# A helical minibinder for ATP synthase subunit delta

The target is ATP synthase subunit delta from Veillonella montpellierensis. The site is a stretch of helices and connecting loops where nonpolar side chains lie among charged and polar ones.

Target sequence: MGVRIVADKYSEAMLELAQESNTLAQLEEELTYVQDVMKDHAELTMVLTHPVMENHVKIELIDKIFSQAISTMALNFMKVMIQRNRASYMREAIQGFITKARELRNIVEADVFVTEPLSEAAKEKLLAKLQATLQKEVILNVTIHPHIMGGMIIQIGDKRIDASVARRLEELEKTLHNAGSTQIGVNG

Starting binder, 64 residues with two helices: DDSSSSKEEIQKKIQQILKMIFRIVDAIKEDSDDSDDPKKPKAIRELIFSVLKVIKILLEAADQ

Predicted starting complex, target first:
Amino acid sequence: MGVRIVADKYSEAMLELAQESNTLAQLEEELTYVQDVMKDHAELTMVLTHPVMENHVKIELIDKIFSQAISTMALNFMKVMIQRNRASYMREAIQGFITKARELRNIVEADVFVTEPLSEAAKEKLLAKLQATLQKEVILNVTIHPHIMGGMIIQIGDKRIDASVARRLEELEKTLHNAGSTQIGVNG
Amino acid sequence: DDSSSSKEEIQKKIQQILKMIFRIVDAIKEDSDDSDDPKKPKAIRELIFSVLKVIKILLEAADQ
């Protein structure tokens, strides 16, 4: 509970700055990049949150990693959190900013879990269909899970869409229910 | 306990490693006249993360 409250204060302050400076889209992209780097490199989070590490070292570290990839405003957001001994809230603050910024920009993230890699053509078709259905800009994150049942699961926010064998079985049951008007032992 | 002396040695070693890598990163950046070179930022990050894996091991040893 306390972690979310502290992180939200930083997220909201950054959102206000981004709106005042008309950099909302740029900062959202930059902080998404930072988030991805932190997810891919757990060692970075460990070092940034470790009490043996002095704050000036942590600040120089993120400067060397990110200064050529993100704006000074995004970099200073991270530096301020480190200077105030809030590095442990940084991942949540970044996520909170990204969520809020995307809501303002009418963008949604779709996590797609597949058994095999998607071709670029398949990605384009999926993206176009999702954008048309949702009436929003969509960012696809594709992850390979070789052992999922069926071929594809799509998660958007809290909703999970199983675009696989289970969906086809549901369509068959729907067809049989409509055609016969007979209950086949399914309780809803 | 191997204790405060061991922790000080590990902290000193971490500082030496970071000082060296920051100098190398600065030298890499100076070798390029154009900050838009996409290869240089990626190479710098990969170098730093390789070093951070070593630092993680040192921090874990200090924590036991």

Every structure here is computed, and every verdict on binding comes from a prediction rather than a measurement. Each variant is built on and compared with the best design so far, called the reference. Changes are always in the binder.

## The binder's helices and connecting loop

The first variant changes V to Y at position 25 in helix 1 and I to V at position 55 in helix 2. The starting design has no reliable placement on the target, so the contacts of its residues are unknown. Within the binder, these changes do not appreciably alter its predicted affinity for the target. A larger side chain on one helix and a smaller one on the other leave the placement unresolved, and neither is kept.

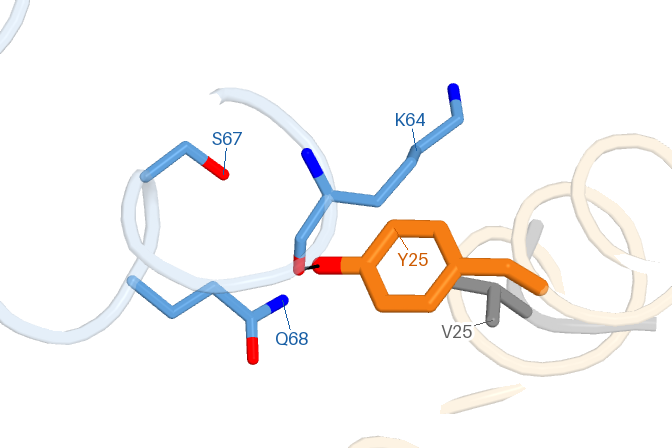
V to Y at position 25 with target K64, S67 and Q68, showing the old side chain in gray, the new one in orange and target residues in blue. Each close-up shows one of several predicted models, with close polar atoms joined by dashes; the description keeps to bonds found in a majority of the models.

Next come S to G at position 35 in the loop and E to I at position 60 in helix 2. In this variant, the modeled bond with the target is about as strong as in the reference. Glycine generally loosens a loop and isoleucine replaces a charge with nonpolar surface, but no clear binding mode emerges. The reference stays.

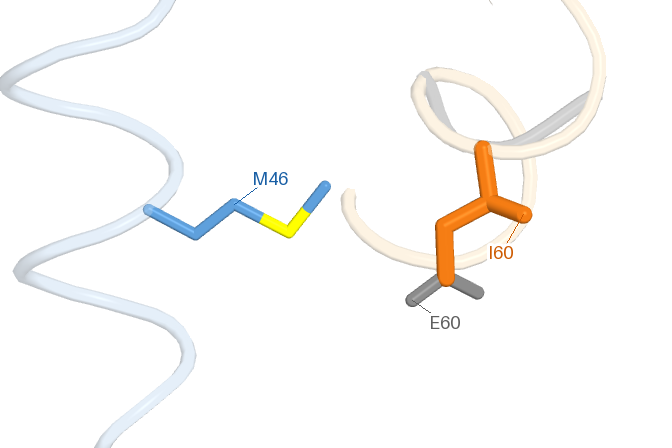
E to I at position 60, with target M46.

A single change, F to S at position 22, puts a small polar group in place of an aromatic ring on helix 1. Predicted affinity for the target decreases relative to the reference, and F22 stays. Lost nonpolar surface is a plausible cause, though there are no dependable contacts to confirm it.

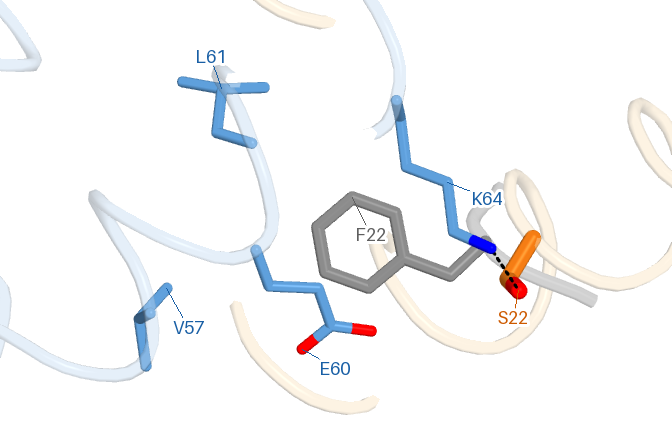
F to S at position 22, with target V57, E60, L61 and K64.

Consider R to I at position 45 together with L to Y at position 52, both in helix 2. The pair hurts predicted binding and is set aside. One change removes a charge and the other adds a bulky ring, but with the complex still undefined, their effects cannot be separated.

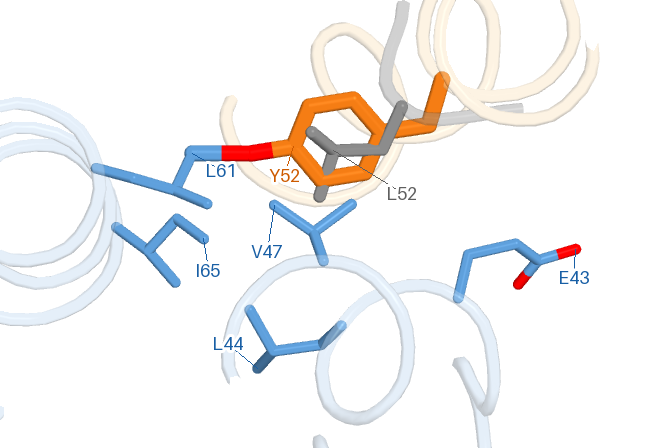
L to Y at position 52, with target E43, L44, V47, L61 and I65.

The next variant tries F to H at position 22 and I to K at position 55; binding drops, per model. The placement remains uncertain and the reference stays. Both changes make a hydrophobic position more polar, which could cost packing against the target or between the binder's own helices.

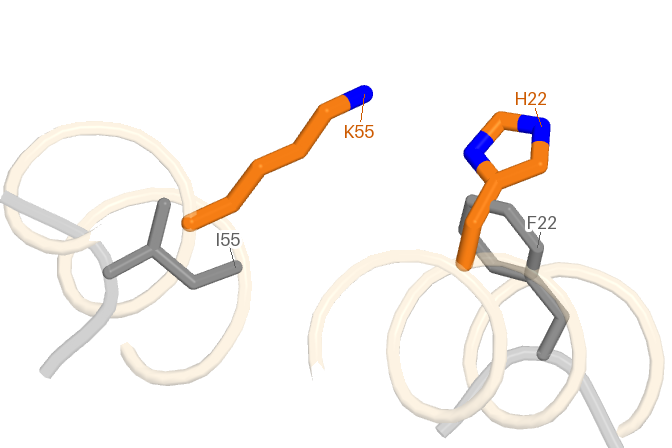
F to H at position 22 and I to K at position 55, with the old binder overlaid on the new pose and no target residue near enough to draw.

K to I at position 53 replaces a flexible, charged side chain on helix 2 with a branched, nonpolar one. The modeled complex suggests that this leaves binding about where it is in the reference. The added hydrophobicity does not settle the binder onto the target, and K53 stays.

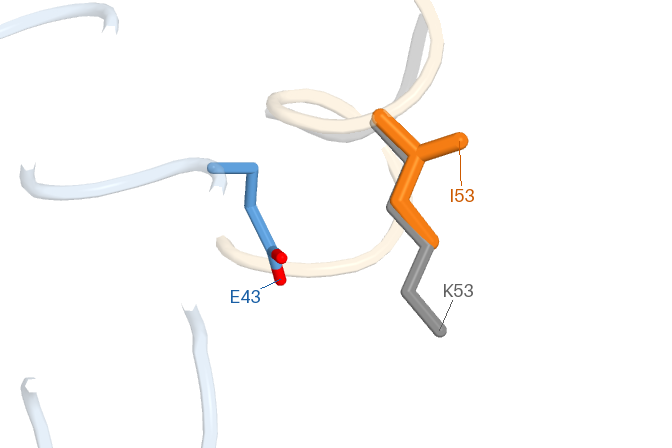
K to I at position 53, with target E43.

D to G at position 26 in helix 1 comes with F to Y at position 49 in helix 2. These changes decrease the binder's predicted affinity and are dropped. Glycine may weaken the helix, or tyrosine's hydroxyl may be awkward to bury, but the geometry is too uncertain to say.

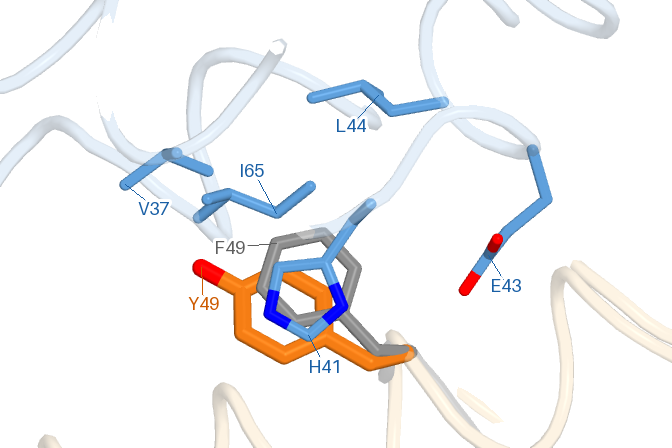
F to Y at position 49, with target V37, H41, E43, L44 and I65.

Q to G at position 11 removes a polar side chain, whose partners are unknown, from the early part of helix 1. In this variant, the predicted bond with the target is stronger than in the reference. The binder now adopts a well-defined position, with G11 just grazing target V52. So faint a contact does not explain the gain, although removing the side chain may let the helix approach more closely. This variant becomes the reference.

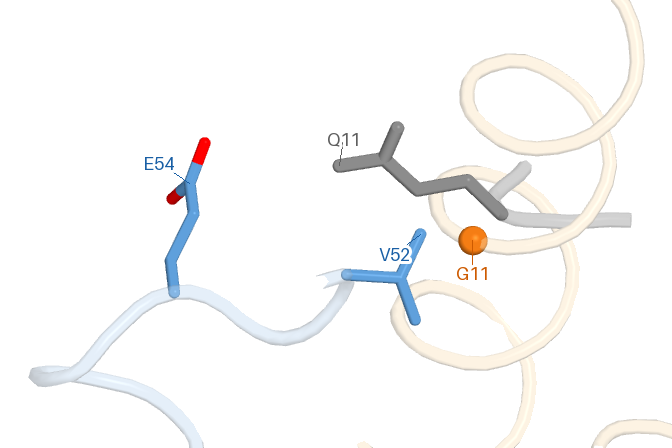
Q to G at position 11, with target V52 and E54.

## Along the face of helix 2

The next changes are F to N at position 49 and D to E at position 63. In the reference, F49 nestles against target V37, H41, L44 and I65, while D63 hydrogen-bonds to target H50. Computed affinity following these changes decreases sharply, and the binder loses its defined placement. Asparagine probably cannot fill the largely nonpolar patch under the ring, and the longer glutamate may misalign the hydrogen bond. Either could contribute, and neither is kept.

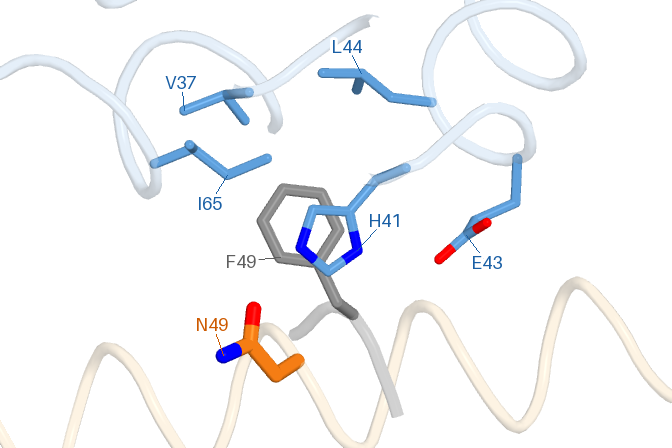
F to N at position 49, with target V37, H41, E43, L44 and I65.

Now take L to R at position 52 with E to D at position 60. L52 sits against target E43, L44, V47 and L61, and E60 rests on target M46. The pair badly hurts predicted binding, leaving no trustworthy arrangement of the complex. Putting a charged arginine among mostly nonpolar residues is the likelier problem, though the shorter acid is not tested alone. The reference stays.

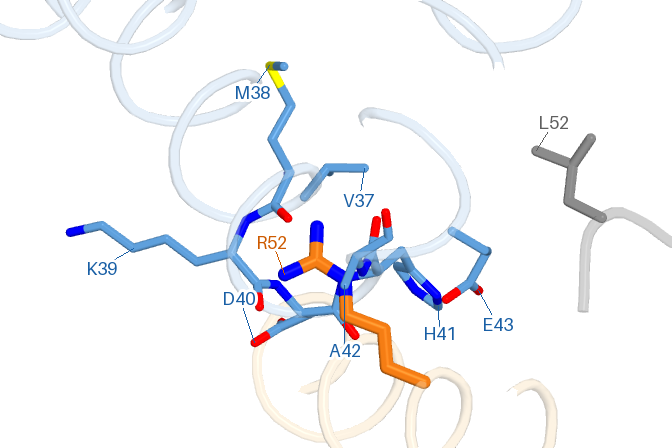
L to R at position 52, with the variant overlaid on the earlier design's pose and target V37, M38, K39, D40, H41, A42 and E43 drawn.

## Around the target's K64, I65 and Q68

Early in helix 2, P to N at position 41 accompanies R to L at position 45. P41 only brushes target Q68, while R45 hydrogen-bonds to target Y33 and leans on target I65. With both changes, binding rises, per model.

N41 makes the same light contact with Q68, and L45 keeps the packing against I65 without the hydrogen bond. Elsewhere, binder D26 comes near the like-charged target E60. These contacts offer no obvious explanation. Leucine may suit the nonpolar I65 better, or replacing proline may ease the local backbone. Both changes pass into the reference.

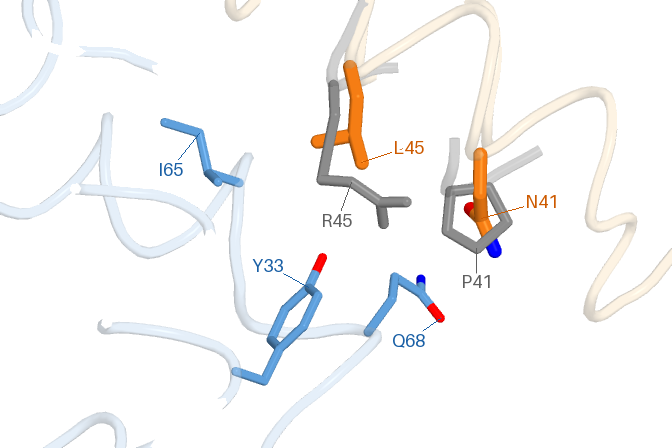
R to L at position 45 and P to N at position 41, with target Y33, I65 and Q68.

On helix 1, the changes are K to M at position 19 and K to R at position 29. K19 has only glancing contact with target H56 and V57, as does K29 with target K64, S67 and Q68. The modeled complex suggests that the pair tightens binding versus the reference.

M19 remains peripheral, skimming target V57 and E60. R29 hydrogen-bonds to the backbone of target K64 and lies against target Q68. Arginine's broad, hydrogen-donating tip is a plausible source of the gain, but a contribution from methionine cannot be excluded. Both are carried forward.

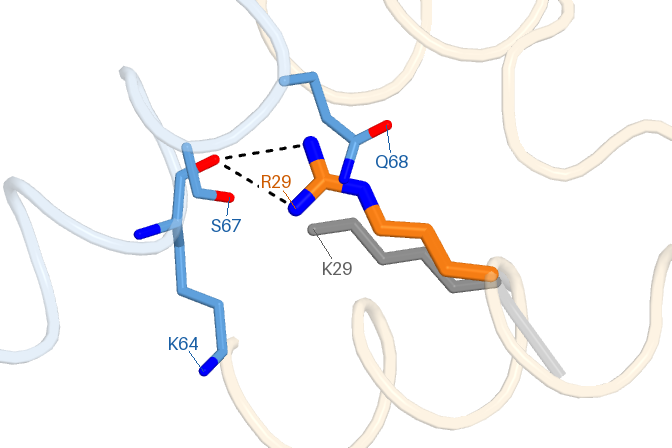
K to R at position 29, with target K64, S67 and Q68.

## Around the target's E43 and M46

E to I at position 60 returns, this time alone. In the current reference, E60 only just reaches target M46. The change does not appreciably alter the binder's predicted affinity. I60 makes fuller contact with M46, a reasonable nonpolar pairing that apparently adds little overall. E60 stays.

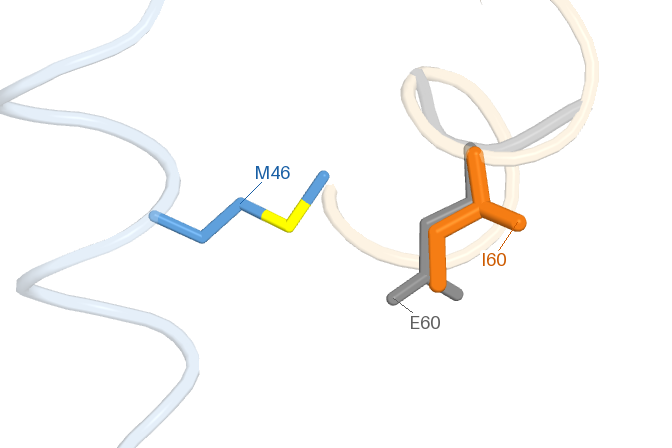
E to I at position 60, with target M46.

L to Y at position 52 is also tried alone, replacing the leucine that contacts target E43, L44, V47 and L61. In this variant, the modeled bond with the target is far weaker than in the reference, and the binder can no longer be placed reliably. As with arginine, the side chain is probably too large and too polar at its tip for this spot. L52 stays.

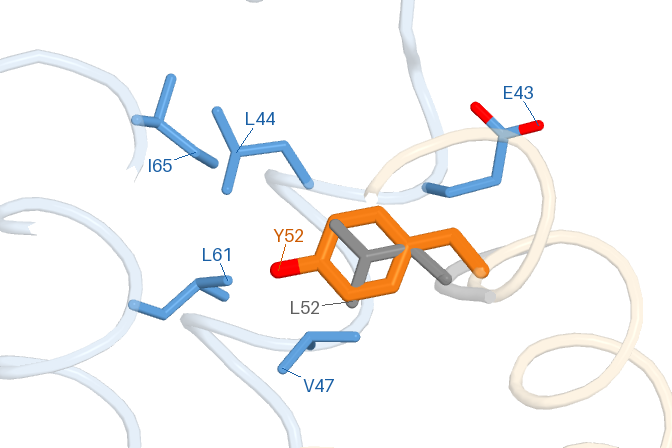
L to Y at position 52, with target E43, L44, V47, L61 and I65.

K to Q at position 56 neutralizes a helix 2 residue that lies across target E43 and M46. Predicted affinity following the change is roughly maintained. Q56 touches the same residues, suggesting that the positive charge matters little here despite the nearby glutamate. The reference keeps K56.

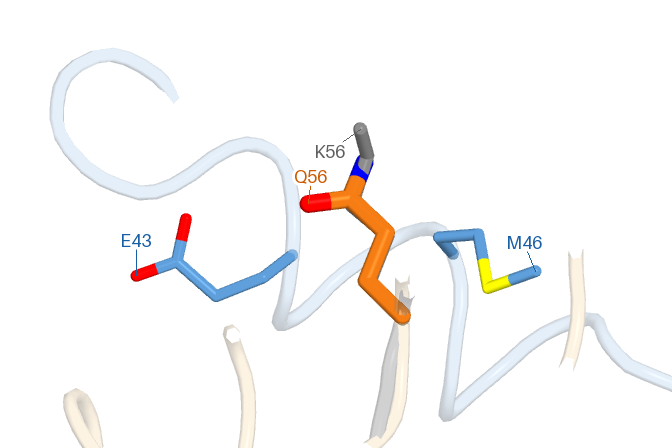
K to Q at position 56, with target E43 and M46.

## The whole interface

The best design carries Q to G at position 11, K to M at 19, K to R at 29, P to N at 41 and R to L at 45. Its predicted binding is far better than that of the start, and its interface is modeled with confidence.

Final sequence: DDSSSSKEEIGKKIQQILMMIFRIVDAIREDSDDSDDPKKNKAILELIFSVLKVIKILLEAADQ

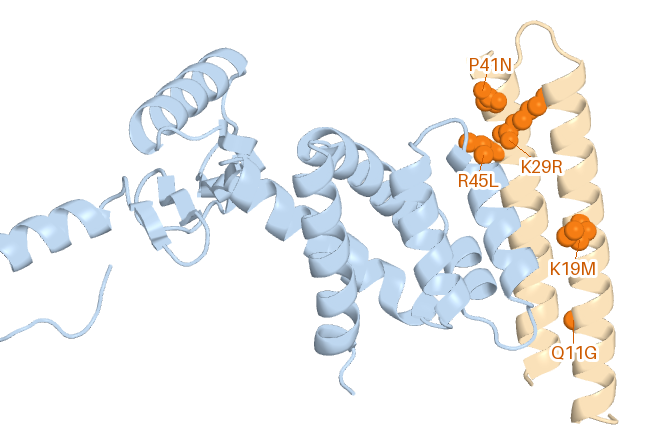
The whole final complex, with the target in pale blue, the binder in pale orange and side chains that differ from the start as orange spheres.

The predictions favor a nonpolar core supplied by both binder helices. On helix 1, I14 meets target M53, L18 meets V57, and F22 spans target V57, E60, L61 and K64. On helix 2, L45, I48 and F49 gather around target I65, while L52 and L59 flank target V47.

Polar contacts border this core. Binder Q15 hydrogen-bonds to the target backbone at V52 and E54, and R29 does so at K64. Binder R23 and D26 form salt bridges with target E60 and K64 respectively, though each also lies near a like charge. Binder D63 hydrogen-bonds to target H50.

The clearest predicted preferences, each from a single change, are glycine over glutamine at binder position 11, phenylalanine over serine at 22, and leucine over tyrosine at 52. Paired changes lend weaker support to phenylalanine at 49, leucine at 45 and arginine at 29. Glutamine at 56 and isoleucine at 60 are tolerated without benefit. The predictions favor avoiding polar replacements for the rings at 22 and 49 and, above all, larger or charged side chains at 52.